The starting design is a 65-residue minibinder that lays its first helix across several strands of the target, a plasmid pRiA4b Orf3-like domain-containing protein from Aeromonadales. All structures and binding outcomes discussed here come from computation rather than measurement.

Target sequence: MQYLLKVTLKDAELWRLLAVDGRADLAFLGELMALAFGYPKGERSFEYGGKLYKAGISGQLQSKAEVLTFDSLNIEAEEEFTYYVGAGETLPHKVSVMKKVDKLDCLMPSCLFGSGSLPEGDLTLKSIKEHLDSIEENRLDMREATTRMRTYGSFRTGSEDIMSLAGADPISFKVQ

Starting binder sequence: GFTLFEMTVIMIKSIEPKEREKFLKGHIEKLERNRKTGVNDFSISPEQLEEAIKESKELYKKEFG

Computed backbone of the complex, before any changes:
Amino acid sequence: MQYLLKVTLKDAELWRLLAVDGRADLAFLGELMALAFGYPKGERSFEYGGKLYKAGISGQLQSKAEVLTFDSLNIEAEEEFTYYVGAGETLPHKVSVMKKVDKLDCLMPSCLFGSGSLPEGDLTLKSIKEHLDSIEENRLDMREATTRMRTYGSFRTGSEDIMSLAGADPISFKVQ
Amino acid sequence: GFTLFEMTVIMIKSIEPKEREKFLKGHIEKLERNRKTGVNDFSISPEQLEEAIKESKELYKKEFG
Repeated sequence: MQYLLKVTLKDAELWRLLAVDGRADLAFLGELMALAFGYPKGERSFEYGGKLYKAGISGQLQSKAEVLTFDSLNIEAEEEFTYYVGAGETLPHKVSVMKKVDKLDCLMPSCLFGSGSLPEGDLTLKSIKEHLDSIEENRLDMREATTRMRTYGSFRTGSEDIMSLAGADPISFKVQ
Repeated sequence: GFTLFEMTVIMIKSIEPKEREKFLKGHIEKLERNRKTGVNDFSISPEQLEEAIKESKELYKKEFG
């Protein structure tokens, strides 16, 4: 399945609307979300249905949850779950499943919309919220966010064929 | 499949009504800039881009014109 996900930092005007394929495993998905915001390397985890799934950033599988595909969680449209980013502190994000369909008419993965940006330096709820009080929310380059997400997928798997098996489209090479 | 316009409508419904006109106007301007420059912010085909522009403008006229 393909998903339209709205990922929002808890109680903050920092969010991204992402198009992702559910064949991505949770470790892959966690890093795609982090790259959409530009979070540094760190721990990633998901919380759904009272269960905690740790999604590491290493190339090694760490647990049973790290090999589960997003599709395997059977999350439906209008449901929510939590995504945690380890940075200057643990940062909780609400993830809303805005749509679940067989096919979205864009290349996978993509960052389609967003608001807000991360400050330089230490990343805490306080430092991020202080930064977001700035007026400049429209400086995010969605194409650049999408490129980071797709480049990570290609680098991590070592080939476009492996990215296709994980539900990602090839790196876009028709920008003309 | 599920089109960029349909995804845009879902996004618009998730924001405050008073902010919707500004969002849609800004989105249309971005789509038109993509058409003019060849930049592909939404990773869609040129045909899908033309459909998104047409439908977004029709929505703007209907709701805010």

At the binder's N-terminus, Gly1 and Phe2 make backbone hydrogen bonds with the target loop carrying Lys103 and Asp105. In the first helix, Met7, Thr8, Ile10 and Met11 cover a largely nonpolar target surface that includes Leu4, Trp15, Leu17, Met98, Leu112 and Phe113, while Ser14 hydrogen-bonds to the target's Lys6. The binder's Phe23 and His27, in the second helix, and Phe42, in a loop, also gather around Phe113. Further contacts in that loop come from Val39, Ser43 and Ile44.

Each step makes one or more substitutions in the binder and compares the result with the incumbent, the best design up to that point.

Step 1 is Ser43→Met. In silico, this variant's affinity declines sharply relative to the incumbent. Ser43 rests against the target's Leu107, shares a backbone hydrogen bond with it, and hydrogen-bonds to the target's Arg150. The variant cannot be placed reliably, so its contacts are unknown. Methionine is longer and has no hydroxyl, which plausibly makes it a poor neighbour for the arginine.

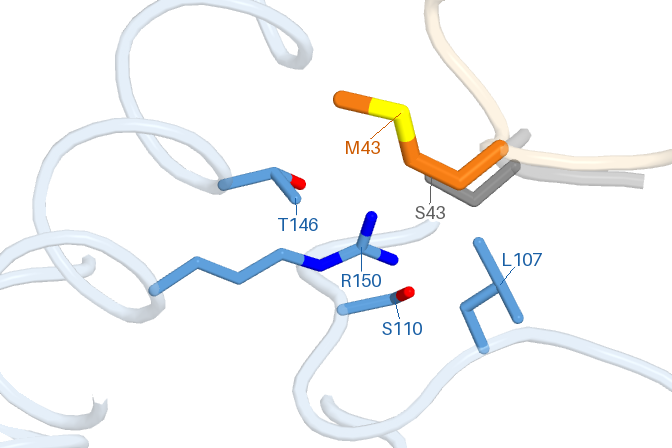
Ser43→Met near the target's Leu107 and Arg150, with the old side chain in gray, the new one in orange and target residues in blue. Dashes in these pictures mark polar contacts in a single prediction; the description keeps to bonds found in a majority of the models.

Step 2, Phe2→Arg, likely disfavors complex formation to a large degree. The phenylalanine lies against the target's Lys99, Val101 and Leu104, and no dependable binding mode emerges with arginine. We can infer that a positive charge is unwelcome on a greasy patch bordered by lysines.

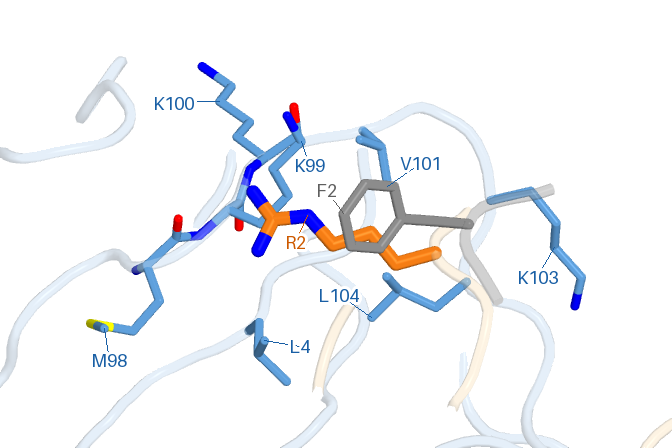
Phe2→Arg, laid onto the earlier design's pose, near the target's Lys99, Val101 and Leu104.

Step 3 is Gly1→Ser + Ser43→Met. With this pair introduced, the predicted affinity of the binder for the target falls. Gly1 bonds to the target's Asp105 through its backbone, which serine could in principle also do, while methionine again removes the hydroxyl beside Arg150. The drop is smaller than with Ser43→Met alone, but both variants have uncertain poses, so the contacts cannot say why.

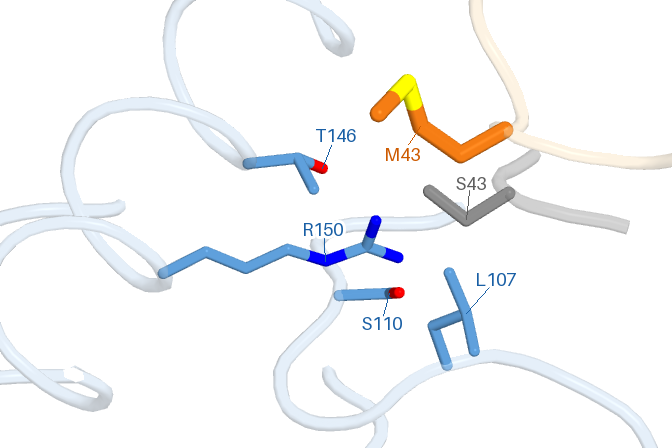
The Ser43→Met substitution of this pair, near the target's Leu107, Thr146 and Arg150.

Step 4 is Ile10→Thr. For this variant, the predicted binding affinity improves. Isoleucine touches the target's Leu4, Met98 and Lys99, and threonine keeps Leu4 and Met98. Elsewhere, the binder's Met7 gains the target's Asp105 and Cys106, while its Ile44 loses Cys106. Threonine is branched like isoleucine but smaller and more polar, which may let the helix settle differently. The design carrying Thr10 becomes the incumbent.

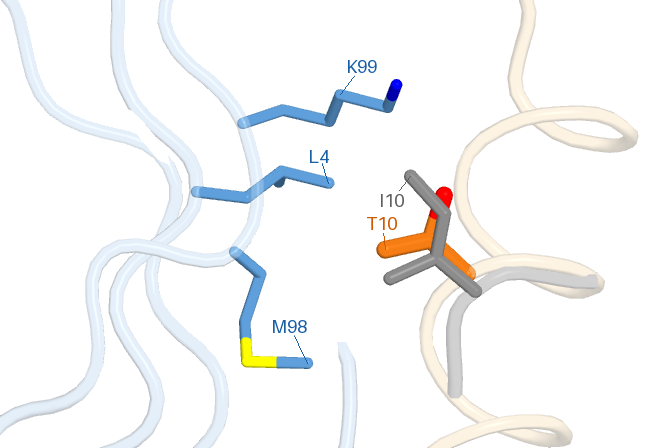
Ile10→Thr near the target's Leu4, Met98 and Lys99.

Step 5 is Ser14→Tyr. The variant's computed affinity falls far below the incumbent's. Ser14, toward the end of the first helix, hydrogen-bonds to the target's Lys6, whereas the tyrosine variant finds no well-defined position on the target. Tyrosine also has a hydroxyl, but at the tip of a large ring that probably cannot fit the same space.

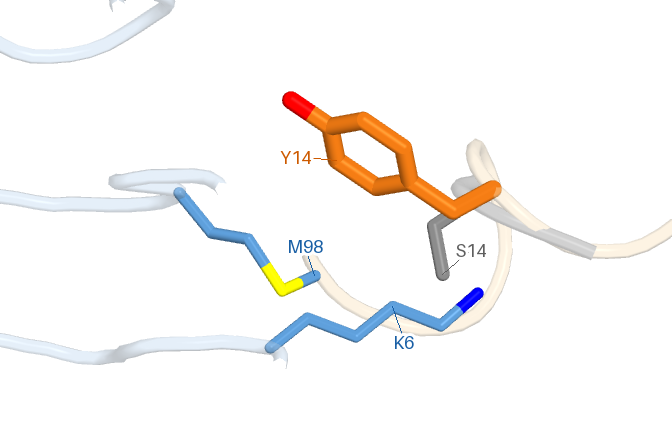
Ser14→Tyr near the target's Lys6 and Met98.

Step 6, Phe42→Leu, likely works strongly against complex formation. Phe42 reaches from its loop to the target's Leu112 and Phe113, and with leucine the modelled arrangement becomes unreliable. Since both side chains are hydrophobic, the ring's reach and flat face may be what this spot requires.

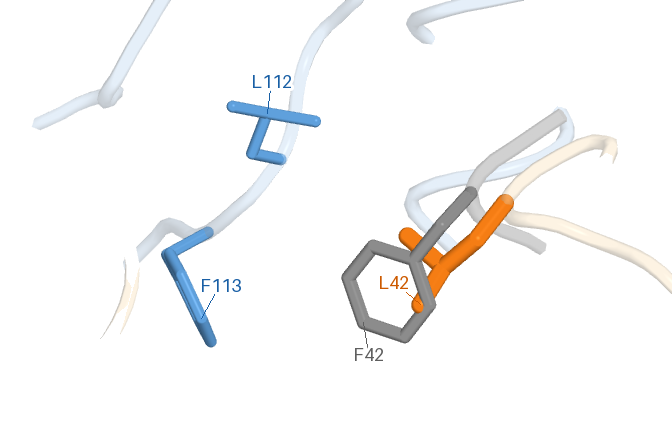
Phe42→Leu near the target's Leu112 and Phe113.

Step 7 introduces Met11→Gly, and the modelled affinity for the target falls. Methionine spans the target's Trp15, Leu17 and Phe113, while glycine only grazes Leu17. The binder's Ser14 draws closer to Lys6 and its Ile15 meets Trp15, but its Phe42 loses Phe113 and its Met7 loses Asp105. Glycine offers no side chain and tends to destabilize helices, and either could explain the loss.

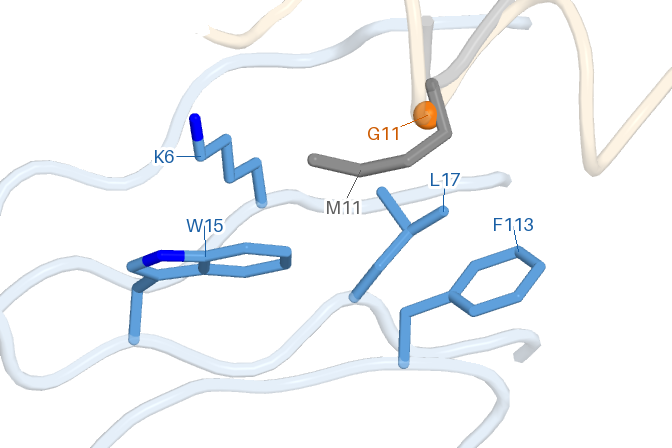
Met11→Gly near the target's Trp15, Leu17 and Phe113.

Step 8 is Ser14→Pro, for which the predicted binding affinity declines steeply. The serine's hydrogen bond to the target's Lys6 gives way to a complex too uncertain to interpret. Proline lacks both a hydroxyl and a backbone NH, so it probably sacrifices that bond and distorts the end of the helix.

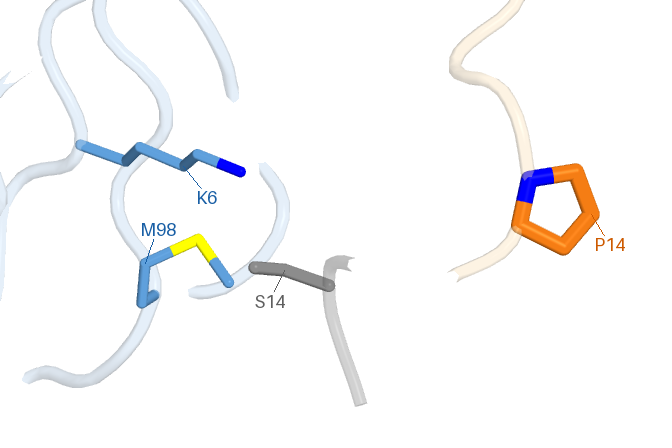
Ser14→Pro, laid onto the earlier design's pose, near the target's Lys6 and Met98.

Step 9 is Ser43→Asn. In silico, affinity drops well below that of the incumbent. There, serine still touches the target's Leu107 and bonds to Arg150, but the asparagine variant has no trustworthy pose. Asparagine can form hydrogen bonds, so polarity alone seems insufficient. Together with methionine, it suggests a site suited to serine's small size and geometry.

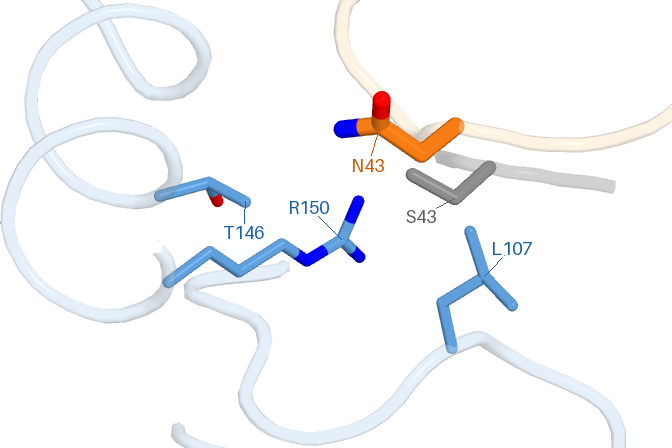
Ser43→Asn near the target's Leu107, Thr146 and Arg150.

Step 10, Met7→Phe, likely disfavors complex formation severely. Met7 nestles among the target's Leu4, Leu104, Asp105 and Cys106, and the phenylalanine variant cannot be positioned with confidence. A flexible, unbranched chain can follow an irregular hollow that a rigid ring presumably cannot.

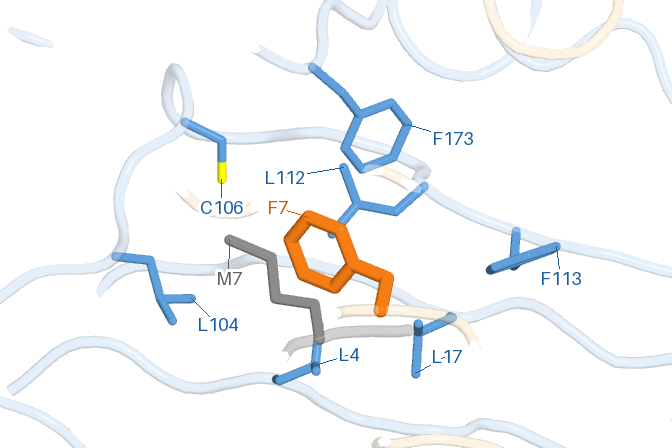
Met7→Phe among the target's Leu4, Leu104, Cys106 and Leu112.

Step 11 introduces Phe2→Leu, and the predicted affinity of the binder rises. Leucine gives up the target's Val101 but keeps Lys99, Leu104 and the backbone hydrogen bonds to Lys103 and Asp105. The binder's Thr10 regains Lys99, while its Met7 loses Asp105. A more compact nonpolar side chain may let the N-terminus and first helix fit together better against the target. Leu2 joins Thr10 in the new incumbent.

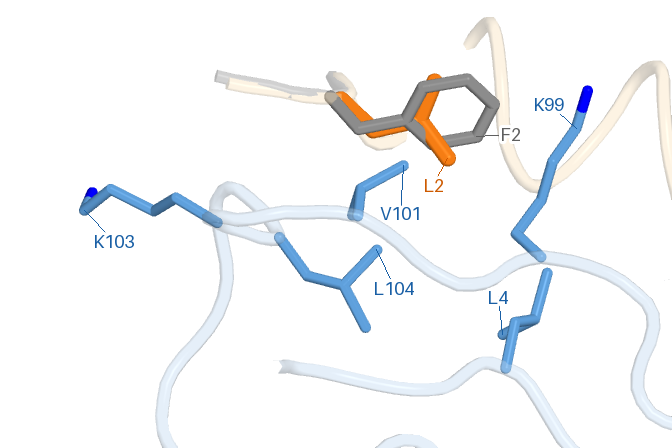
Phe2→Leu near the target's Lys99, Val101 and Leu104.

Step 12 is Leu2→Val + Thr8→His. For this variant, the computed binding affinity declines greatly. Leu2 contacts the target's Lys99 and Leu104, and Thr8 contacts its Phe113; after the substitutions, the pose is in doubt. Valine may be too short, or histidine too bulky, but the pair does not let us assign the blame.

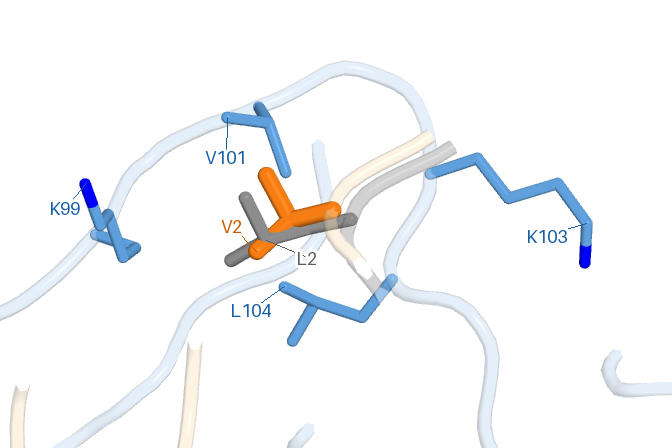
The Leu2→Val substitution of this pair, near the target's Lys99, Val101 and Leu104.

Step 13 is Leu2→Tyr. In silico, the variant's affinity ends up far below the incumbent's. Tyrosine retains leucine's contacts and backbone bonds and adds the target's Leu4 and Val101. However, the binder's Thr10 loses Lys99, and its Lys22 loses a salt bridge with the target's Glu137. The contacts do not fully explain so large a drop. Since phenylalanine is tolerated here, the added hydroxyl may be costly beside nonpolar residues.

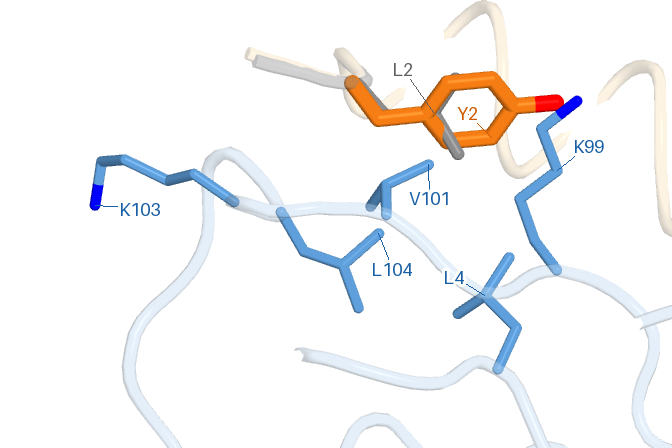
Leu2→Tyr near the target's Leu4, Lys99, Val101 and Leu104.

Step 14, Phe23→Leu, likely hinders complex formation greatly. Phe23 extends from the second helix to the target's Phe113, and the leucine variant yields no convincing placement. As at position 42, a ring-to-ring contact appears hard to replace, although the substitution could also disturb the binder's own core.

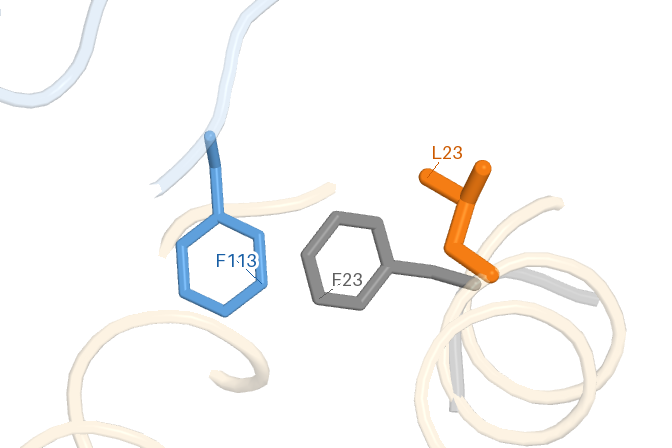
Phe23→Leu, laid onto the earlier design's pose, near the target's Phe113.

Step 15 is Met7→His + Ser14→Glu. With both introduced, the expected affinity falls sharply. Met7 lies against the target's Leu4, Leu104 and Cys106, and Ser14 bonds to its Lys6; the variant's contacts cannot be established. Histidine brings a polar ring to a mostly nonpolar site, and glutamate, though opposite in charge to lysine, may be too long. Either or both could be responsible.

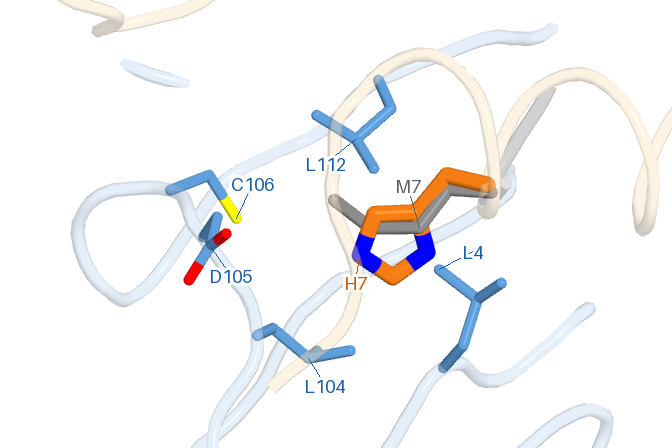
The Met7→His substitution of this pair, laid onto the earlier design's pose, near the target's Leu4, Leu104 and Cys106.

Step 16 is Met11→Ala + Glu19→Lys, and the predicted binding affinity improves. Alanine keeps the target's Phe113 while giving up Trp15 and Leu17. Glu19, in the second helix, has no steady partner on the target, whereas lysine forms a salt bridge with the target's Glu13. The binder's Met7 also gains Leu112, and its Ser14 adds a backbone hydrogen bond and closer contact with Lys6.

That tightening at Lys6 also appears with Gly11, suggesting that a small residue lets the helix approach more closely. Unlike glycine, alanine favors a helix and offers a methyl group. Neither substitution is tested alone, so the gain belongs to the pair, and both enter the incumbent.

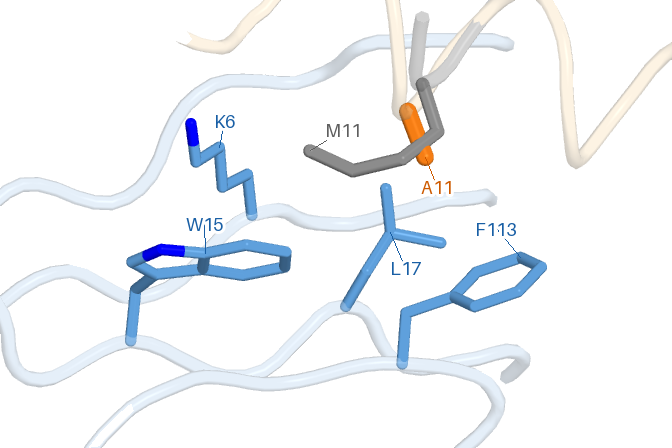
The Met11→Ala substitution of this pair, near the target's Lys6, Trp15, Leu17 and Phe113.

Step 17 is Lys19→Tyr. In silico, this variant's affinity declines relative to the incumbent. The salt bridge to the target's Glu13 disappears, and tyrosine finds no lasting contact in its place. This supports the inference that a positive charge is useful here.

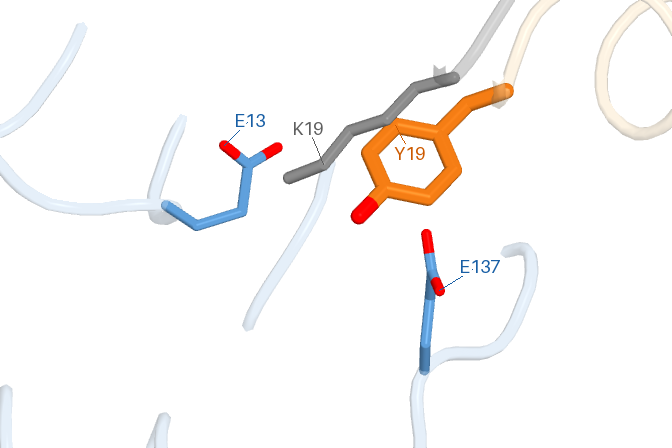
Lys19→Tyr with the target's Glu13 and Glu137.

Step 18, Leu2→Ile + Lys19→Leu, likely disfavors complex formation by a wide margin. Isoleucine keeps the backbone bonds and the target's Leu104 but trades Lys99 for Val101, and the binder's Thr10 also loses Lys99. Leucine at position 19 forfeits the bridge to Glu13 and makes no steady target contact. The loss exceeds that of Lys19→Tyr, hinting that isoleucine's branching near the backbone adds a cost, though neither substitution is isolated.

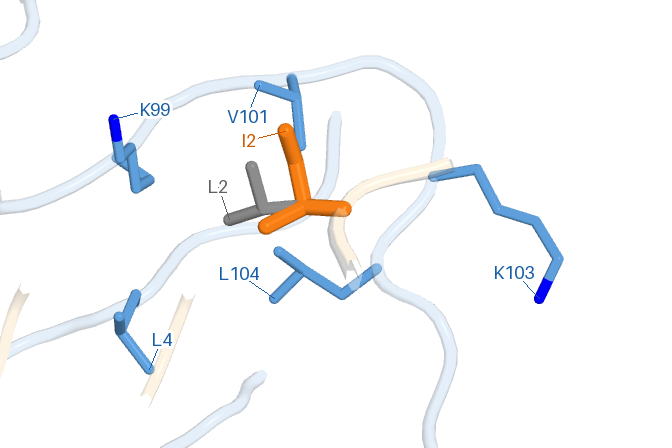
The Leu2→Ile substitution of this pair, near the target's Lys99, Val101 and Leu104.

The best design overall is the one from step 16, carrying Phe2→Leu + Ile10→Thr + Met11→Ala + Glu19→Lys. It is predicted to bind far better than the starting design, and its interface is modelled with confidence.

Final binder sequence: GLTLFEMTVTAIKSIEPKKREKFLKGHIEKLERNRKTGVNDFSISPEQLEEAIKESKELYKKEFG

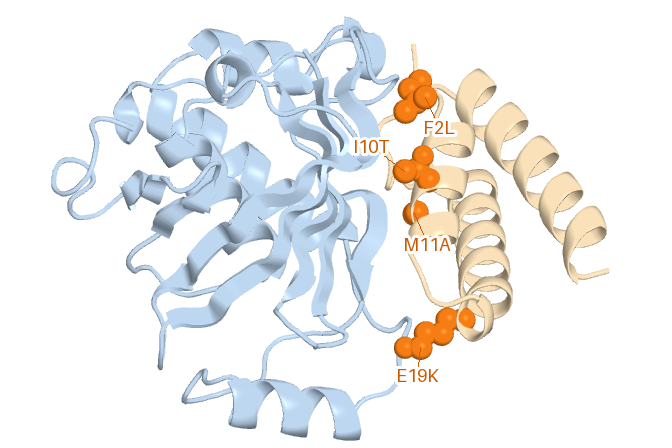
The whole final complex, with the target in pale blue, the binder in pale orange and side chains that differ from the start as orange spheres.

For this target, the predictions favor a binder that surrounds Phe113. The binder's Phe23 and Phe42 supply aromatic rings, supported by Thr8, Ala11 and His27, with Phe23 also reaching the target's Trp15. Along the first helix, they favor a flexible methionine at position 7 against the target's Leu4, Leu104, Cys106 and Leu112, and a compact threonine at position 10. Alanine suits position 11, at least alongside Lys19. At position 2, leucine is the preferred side chain, lying against the target's Lys99 and Leu104 while its backbone pairs with Lys103 and Asp105.

Among the polar contacts, the predictions favor small serines at position 14, facing the target's Lys6, and position 43, facing its Arg150, together with a positive charge at position 19 for its Glu13. They argue against arginine or tyrosine at position 2, a rigid ring at 7, glycine at 11, proline at 14, larger residues in place of either serine, and leucine in place of Phe23 or Phe42. Throughout, a side chain's shape and chemistry appear to matter more than how much of the target it touches.